The target is a bacterial RNA-binding protein.

Target sequence: MQYTKTSENPIVITIKKMPISLGQFLKFADLVQDGVEAKIVILQGEVKVNDSIETRRGRKLYPKDTVVFRDKTMLLVTGTCP

Starting antibody Fv, numbered sequentially along each chain: VH: QVQLKESGPGLVAPSQSLSITCTVSGFSLTNAIINWVRQPPGKGLEWLGMILDDGTTFYNSALKSRLSISKDNSKSQVFLKMNSLHTDDTARYYCARLFIMGKSYWGQGTTLTVSS VL: DIQMTQSPASLSASVGETVTITCRASGNINNRLAWYQQKQGKSPQLLVYYASSLADGVPSRFSGSGSGTQYSLKINSLQPEDFGSYYCQHHDPYSITFGGGTKLEIK

The two are predicted to dock like this:
Amino acid sequence: MQYTKTSENPIVITIKKMPISLGQFLKFADLVQDGVEAKIVILQGEVKVNDSIETRRGRKLYPKDTVVFRDKTMLLVTGTCP
Amino acid sequence: QVQLKESGPGLVAPSQSLSITCTVSGFSLTNAIINWVRQPPGKGLEWLGMILDDGTTFYNSALKSRLSISKDNSKSQVFLKMNSLHTDDTARYYCARLFIMGKSYWGQGTTLTVSS
Amino acid sequence: DIQMTQSPASLSASVGETVTITCRASGNINNRLAWYQQKQGKSPQLLVYYASSLADGVPSRFSGSGSGTQYSLKINSLQPEDFGSYYCQHHDPYSITFGGGTKLEIK
Repeated sequence: MQYTKTSENPIVITIKKMPISLGQFLKFADLVQDGVEAKIVILQGEVKVNDSIETRRGRKLYPKDTVVFRDKTMLLVTGTCP
Repeated sequence: QVQLKESGPGLVAPSQSLSITCTVSGFSLTNAIINWVRQPPGKGLEWLGMILDDGTTFYNSALKSRLSISKDNSKSQVFLKMNSLHTDDTARYYCARLFIMGKSYWGQGTTLTVSS
Repeated sequence: DIQMTQSPASLSASVGETVTITCRASGNINNRLAWYQQKQGKSPQLLVYYASSLADGVPSRFSGSGSGTQYSLKINSLQPEDFGSYYCQHHDPYSITFGGGTKLEIK
């Protein structure tokens, strides 16, 4: 298994295709209900990328980036090529 | 440096409309949410509404039939309009950039008195 | 919409005392709550964000706690400059709600 999601922090998230935008990532990881919620939580500074508050929904995420949202710390890794 | 400043008419008669301008500096409205909040004399804070980066608006449900928020990104200005004013609308009006994680930036506020 | 019930509405205490102000939400707000201090004639100033994190420059005698629907602001060893009004604030995804406020008077 290339990805193993744990019930604890940190959580390793495998993304098949990167870059992925921060807004798309929040939806992909089922952390928000829709794109409007993603935009609002990002614009209100509830999300950190690499230890800094990120307010831009279009922020591109790459392998080894970390995303913190609420009580979850997530490390992004590349999936294996299909 | 982040700053917000409200300007408005000061005194308005009942049944007329309010127009207040929030001028911002130190950040771009194209990646910010701006909130409007009011405070009647001696009373608490009341959220009125917000405008998102793309111009989408959300309003206090009790007031939304009378409110309109708009902006001009190139002028760094956000506008609050409220129709059909009552004396109960007398308050200090603030614009603010509010964050869940760590920051709040408020204007100094502008006082509106609604009186005949 | 989430309603915030803040108590007490007013409070009188002496310098050096410890006071606690509470906010109760009508539903789970997942720590999306801030505390503000407002001095007479001034704009609100952030004290605590995300329920328990202290804002920059705020004295350590202030602390926030709570989770779910119940949150508190504690002020240890009250100082004369702590007199004023206090508000909790919740960020809903589509709105913001303030508590009714607490007026703190120092004896």

All structures and binding effects described here were computed, not measured in a laboratory.

Trial 1 made heavy-chain D53→E in CDR-H2, where the aspartate formed a salt bridge with target K39 and lay against L43. The edit was computed to be unfavorable, so the starting design remained the reference. The glutamate still touched both residues but paired with target R57 instead, and light-chain H91 lost its packing against target Q44. The extra methylene may have carried the charge past K39.

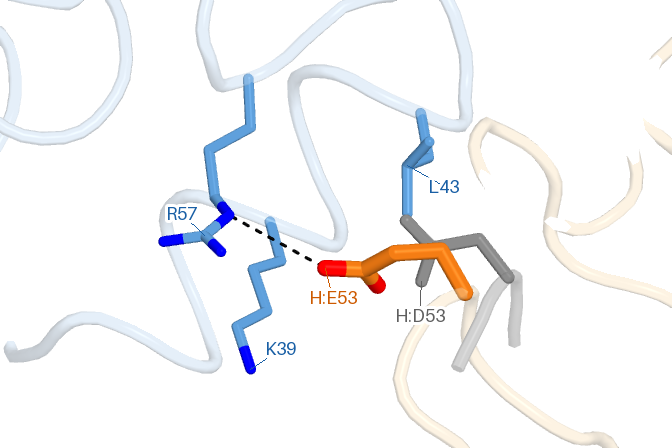
Heavy-chain D53→E, with the old side chain in gray, the new one in orange, and target K39, L43 and R57 in blue. Dashes in these pictures mark polar contacts in a single prediction; the text counts only contacts that most of the models share.

Trial 2 combined heavy-chain A32→W + L52→R. A32, in CDR-H1, grazed target L43, while L52, in CDR-H2, rested on target I40. The pair was predicted to be severely damaging. The complex could not be modelled reliably, but a bulky indole may have crowded the target helix, or an arginine may have been ill suited to a hydrophobic spot near target K39.

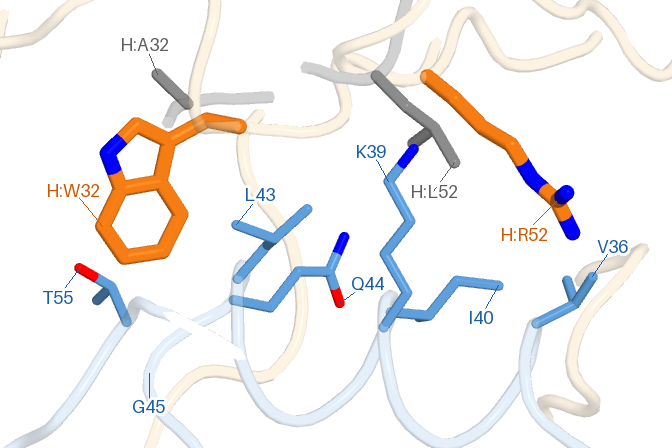
Heavy-chain A32→W + L52→R beside target K39, I40, L43 and Q44.

In trial 3, heavy-chain F99→T + light-chain P93→M altered both CDR3 loops. F99 had leaned on target Q44, and P93 on target E37. The calculation disfavored the variant. Its placement was uncertain, and the cost could have come from losing either the aromatic surface or the proline's restraint on its loop.

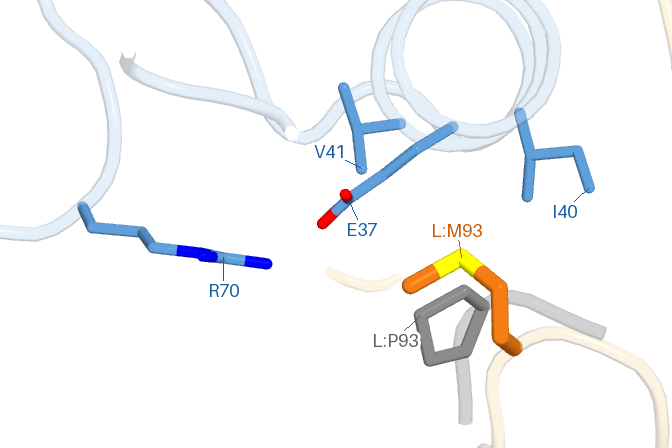
Light-chain P93→M near target E37, I40 and V41.

Trial 4 tested heavy-chain M50→N, at a CDR-H2 position that only brushed target Q44. It underperformed in silico. The asparagine made no lasting target contact, and although heavy-chain F99 reached target G45, light-chain H91 lost its hydrogen bond to Q44. The methionine probably supported neighboring side chains in a way that a shorter, polar residue could not.

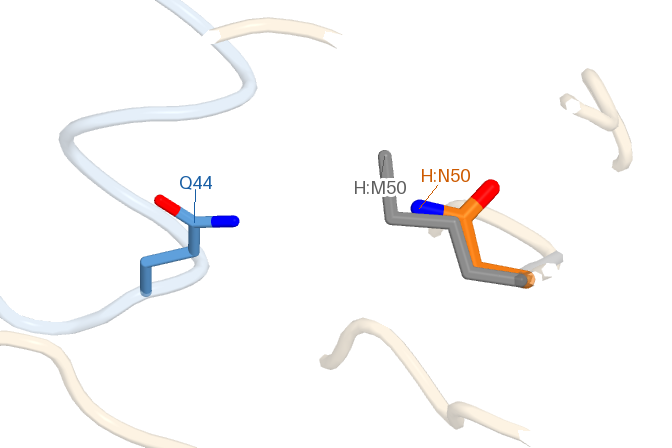
Heavy-chain M50→N with target Q44.

Trial 5 paired heavy-chain D54→T + light-chain Y50→K. D54, in CDR-H2, had a salt bridge to target K39, and Y50, in CDR-L2, lightly touched target E46 and R70. The result was a much poorer predicted binder. No dependable binding geometry emerged. Removing an acid near K39 and adding a base near R70 could each have worsened the charge match.

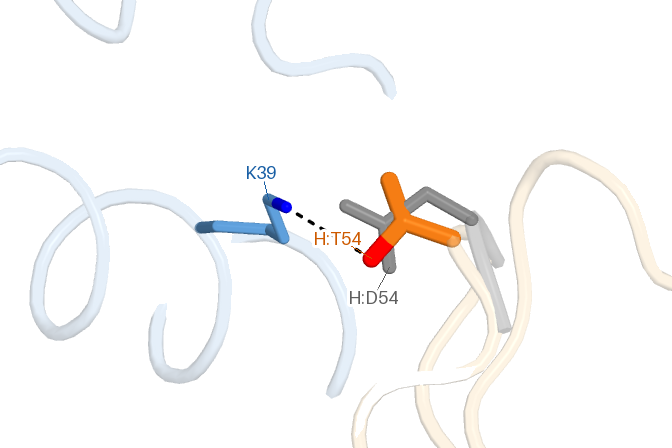
Heavy-chain D54→T with target K39.

Trial 6 changed adjacent CDR-H3 residues through heavy-chain F99→D + I100→V. Both had contacted target Q44, and I100 also made a backbone-to-backbone hydrogen bond to it and touched target E46. This was computed to be strongly unfavorable, and the docking was unresolved. Since valine keeps the same backbone groups, an aspartate close to acidic E46 was the more obvious suspect, though neither edit was tested alone.

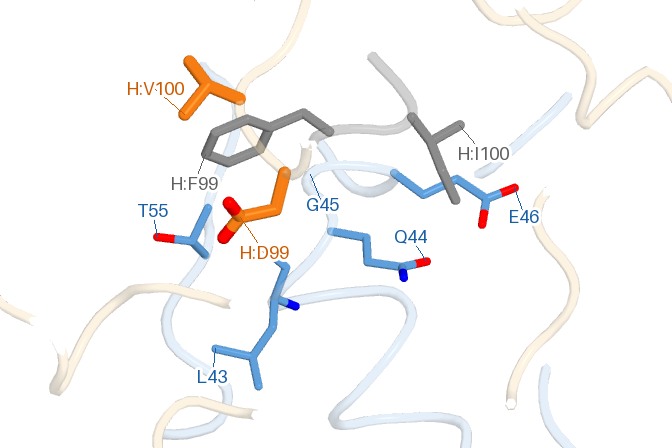
Heavy-chain F99→D + I100→V laid onto the reference pose, near target Q44, G45 and E46.

Trial 7 introduced heavy-chain I33→N + light-chain Y50→W. I33, in CDR-H1, sat against I40, L43 and Q44 on the target helix, while Y50 had only its glancing contacts. The calculation heavily disfavored the pair and gave no trustworthy arrangement. A polar amide would be expected to cover I40 and L43 poorly, but the larger light-chain ring may also have contributed.

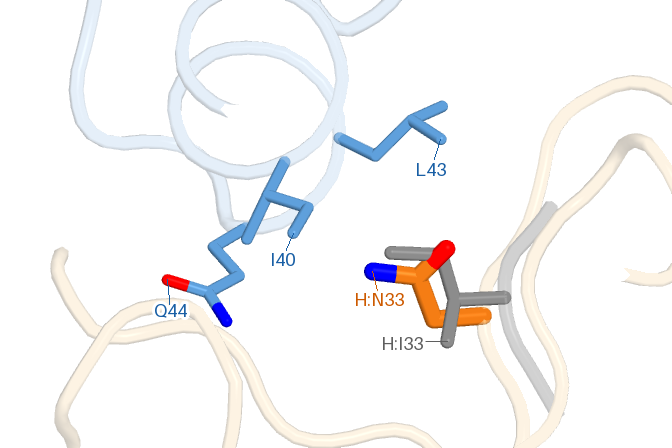
Heavy-chain I33→N facing target I40, L43 and Q44.

Heavy-chain D54→N + M101→F followed in trial 8. D54 supplied the salt bridge to target K39, and M101, in CDR-H3, lay along target E46. The variant underperformed badly in silico, with its position on the target left in doubt. Asparagine preserves the shape of aspartate without the charge, which suggested that the charge mattered, although a rigid ring replacing a flexible methionine could equally have been responsible.

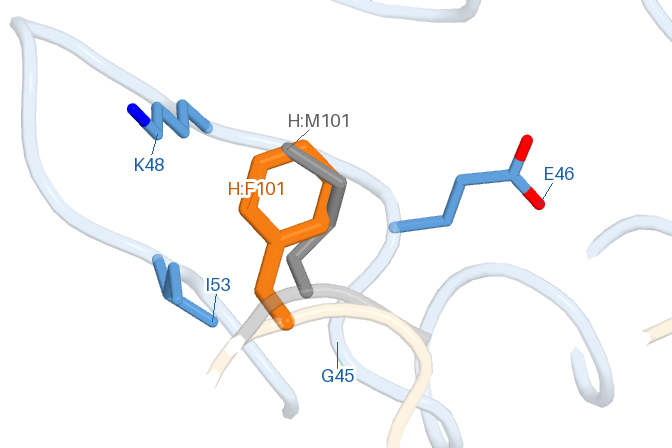
Heavy-chain M101→F near target E46, K48 and I53.

Trial 9 applied heavy-chain F58→P + light-chain R32→G. F58, in CDR-H2, covered target V36 and I40, while R32, in CDR-L1, touched target E46 and sat near the like-charged R70. The edits were predicted to be damaging. Without a reliable model of the complex, one could only infer that lost surface or altered backbone shape outweighed any relief of repulsion.

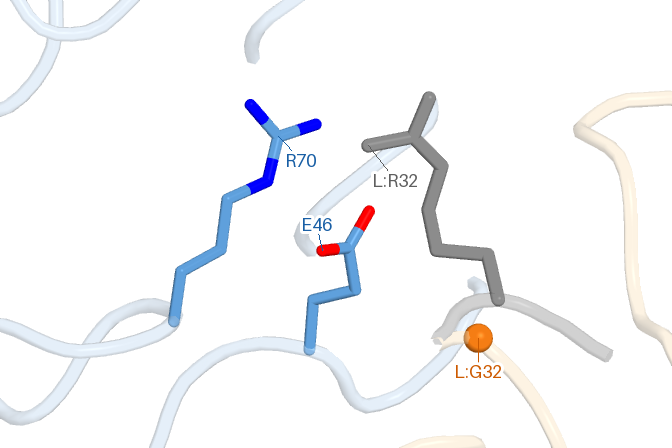
Light-chain R32→G with target E46 and R70.

Trial 10 made light-chain R32→Y alone, again replacing the arginine beside target E46 and R70. It was predicted to be tolerated, with essentially no change, and was not carried forward. The tyrosine lay against R70 and hydrogen bonded to it, and heavy-chain M101 reached target K48. These gains may simply have offset the loss of a positive charge near E46.

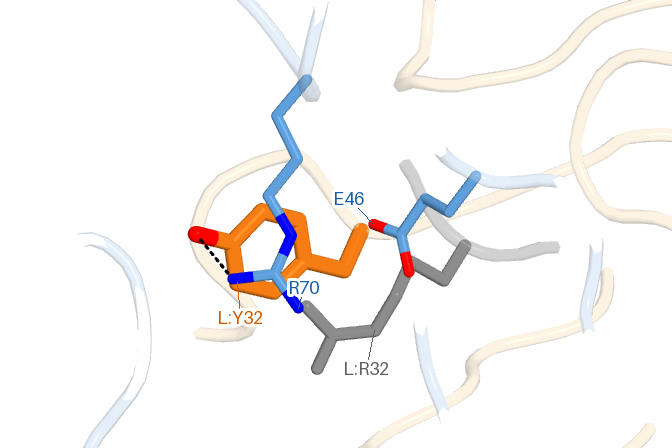
Light-chain R32→Y between target E46 and R70.

Trial 11 examined light-chain D92→Y in CDR-L3, where the aspartate had no persistent contact with the target. The calculation favored it, and it became the reference. The tyrosine made no steady contact either. Elsewhere, heavy-chain M101 gained target K48 and I53, light-chain Y50 hydrogen bonded to target E46, and light-chain H91 let go of target Q44. The benefit was probably indirect, perhaps from resettled loops or less negative charge facing target E37 and E46.

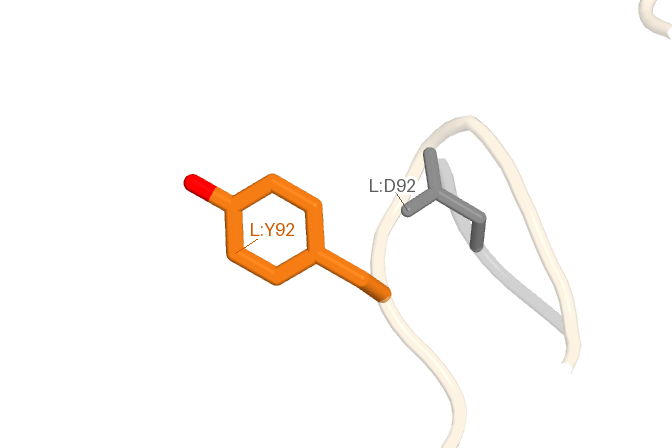
Light-chain D92→Y, with no target residue close enough to be drawn.

Trial 12 made light-chain Y94→L in CDR-L3, replacing a ring that rested on target I40. This gave a poorer predicted binder and was set aside. The leucine met target V36 instead, and the antibody shifted. CDR-H3 gained contacts with target V41 and E46, but heavy-chain L52 left I40 and heavy-chain D53 lost its salt bridge to target K39. In this background, the smaller side chain seemed to let CDR-H2 slip.

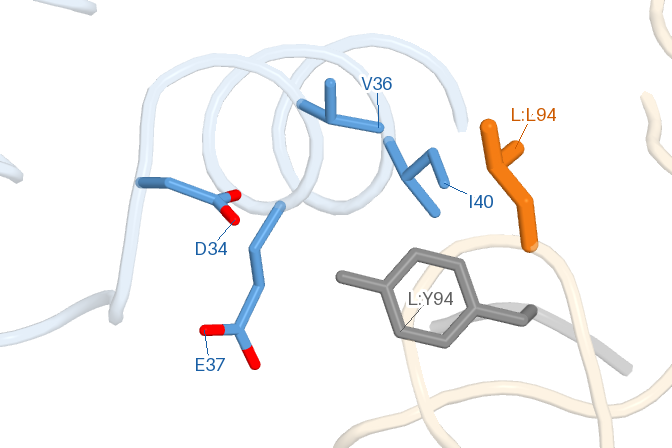
Light-chain Y94→L near target V36, E37 and I40.

Trial 13 joined light-chain S95→L + I96→R, at CDR-L3 positions that had no regular target contact. The pair was predicted to be advantageous and became the reference. R96 hydrogen bonded to target Q44, while L95 still made no steady contact. Light-chain Y50 also gained target R70, and light-chain P93 left target E37. The long arginine plausibly replaced the polar partner that Q44 had lost in trial 11, but its share could not be separated from that of L95.

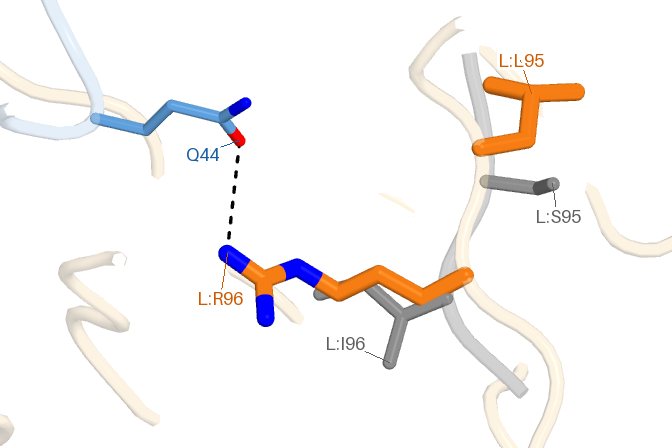
Light-chain S95→L + I96→R with target Q44.

Trial 14 tried heavy-chain I100→K + light-chain R96→K. I100 had its backbone bond to target Q44 and lay against Q44 and E46, while R96 hydrogen bonded to Q44. The variant was strongly disfavored by the calculation. Both lysines kept those hydrogen bonds, but the packing at position 100 vanished, and heavy-chain D53 lost a salt bridge that it had by then formed with target R57. New light-chain contacts with target D34 and E37 did not compensate. Hydrogen bonds apparently were not enough without the surrounding fit.

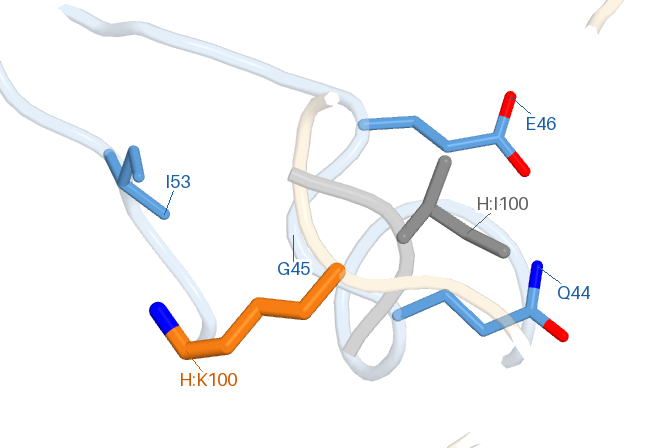
Heavy-chain I100→K near target Q44, G45 and E46.

Trial 15 combined heavy-chain L52→N + D54→A. In the reference, L52 touched target K39 and I40, and D54 formed the salt bridge to K39. The edits were computed to be highly unfavorable, and no credible complex was obtained. CDR-H2 had given up both a hydrophobic contact and a charge pair, and either loss could have loosened its hold on the helix.

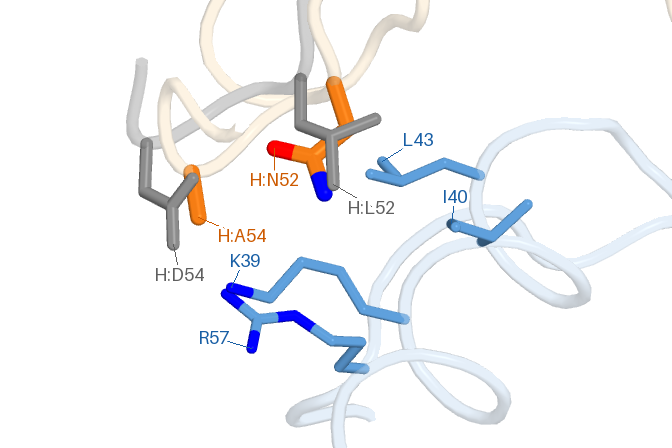
Heavy-chain L52→N + D54→A laid onto the reference pose, near target K39, I40 and R57.

Trial 16 brought together heavy-chain G102→M + light-chain Y94→L. G102, in CDR-H3, scarcely reached target I53, while Y94 now lay against target E37 and I40. The variant outperformed the reference in silico and replaced it. M102 settled against I53, and L94 kept both of the tyrosine's contacts. The added hydrophobic contact was a plausible source of the gain, since Y94→L alone had been disfavored in trial 12. However, CDR-L3 had changed since then and may now have suited leucine, so neither edit could take sole credit.

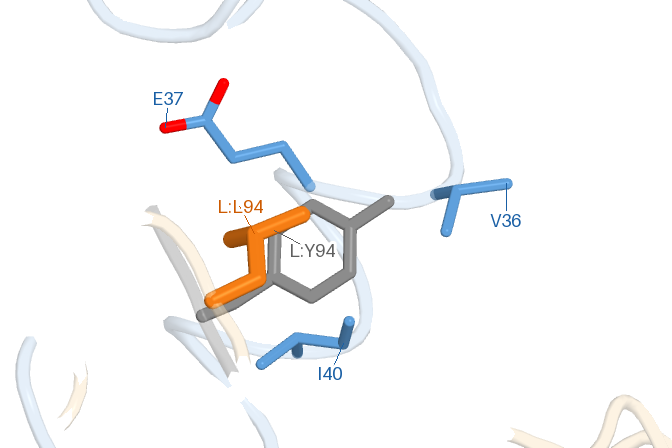
Light-chain Y94→L with target V36, E37 and I40.

That design was the best overall, a far better predicted binder than the start, with a confidently modelled interface. It carried heavy-chain G102→M and light-chain D92→Y + Y94→L + S95→L + I96→R.

Final sequences: VH: QVQLKESGPGLVAPSQSLSITCTVSGFSLTNAIINWVRQPPGKGLEWLGMILDDGTTFYNSALKSRLSISKDNSKSQVFLKMNSLHTDDTARYYCARLFIMMKSYWGQGTTLTVSS VL: DIQMTQSPASLSASVGETVTITCRASGNINNRLAWYQQKQGKSPQLLVYYASSLADGVPSRFSGSGSGTQYSLKINSLQPEDFGSYYCQHHYPLLRTFGGGTKLEIK

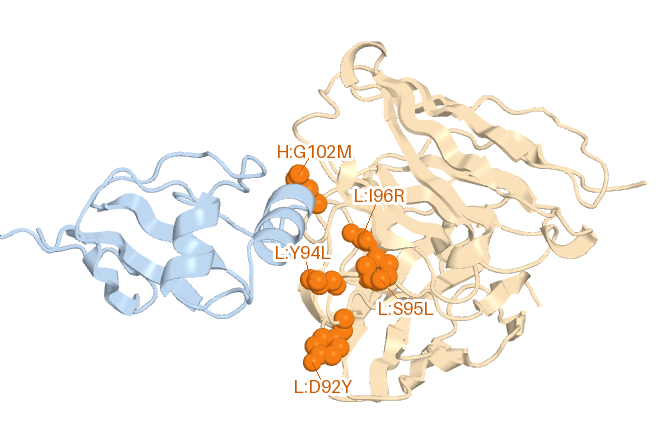
The final complex, with the target in pale blue, the binder in pale orange, and side chains that differ from the start as orange spheres.

The predictions favored hydrophobic cover for V36, I40 and L43 on the target helix, supplied by heavy-chain I33, M50, L52 and F58 and light-chain L94. Beside that patch, they favored aspartates at heavy-chain 53 and 54, which ended up paired with target R57 and K39, respectively. Target Q44 was best served by heavy-chain F99 and I100 around it, a backbone bond from I100, and a hydrogen bond from light-chain R96. On the target's adjoining loop, the preferred design placed heavy-chain M101 against E46, K48 and I53, heavy-chain M102 against I53, and light-chain Y50 within hydrogen-bonding reach of E46. Tyrosine was favored over aspartate at light-chain 92 despite making no steady contact, while light-chain 32 accepted arginine or tyrosine about equally.

The calculations argued against lengthening heavy-chain D53 or replacing heavy-chain M50 with asparagine. They also disfavored every variant that removed the charge of heavy-chain D54 or put a polar or charged residue at heavy-chain 33, 52, 99 or 100, although that evidence came entirely from paired edits.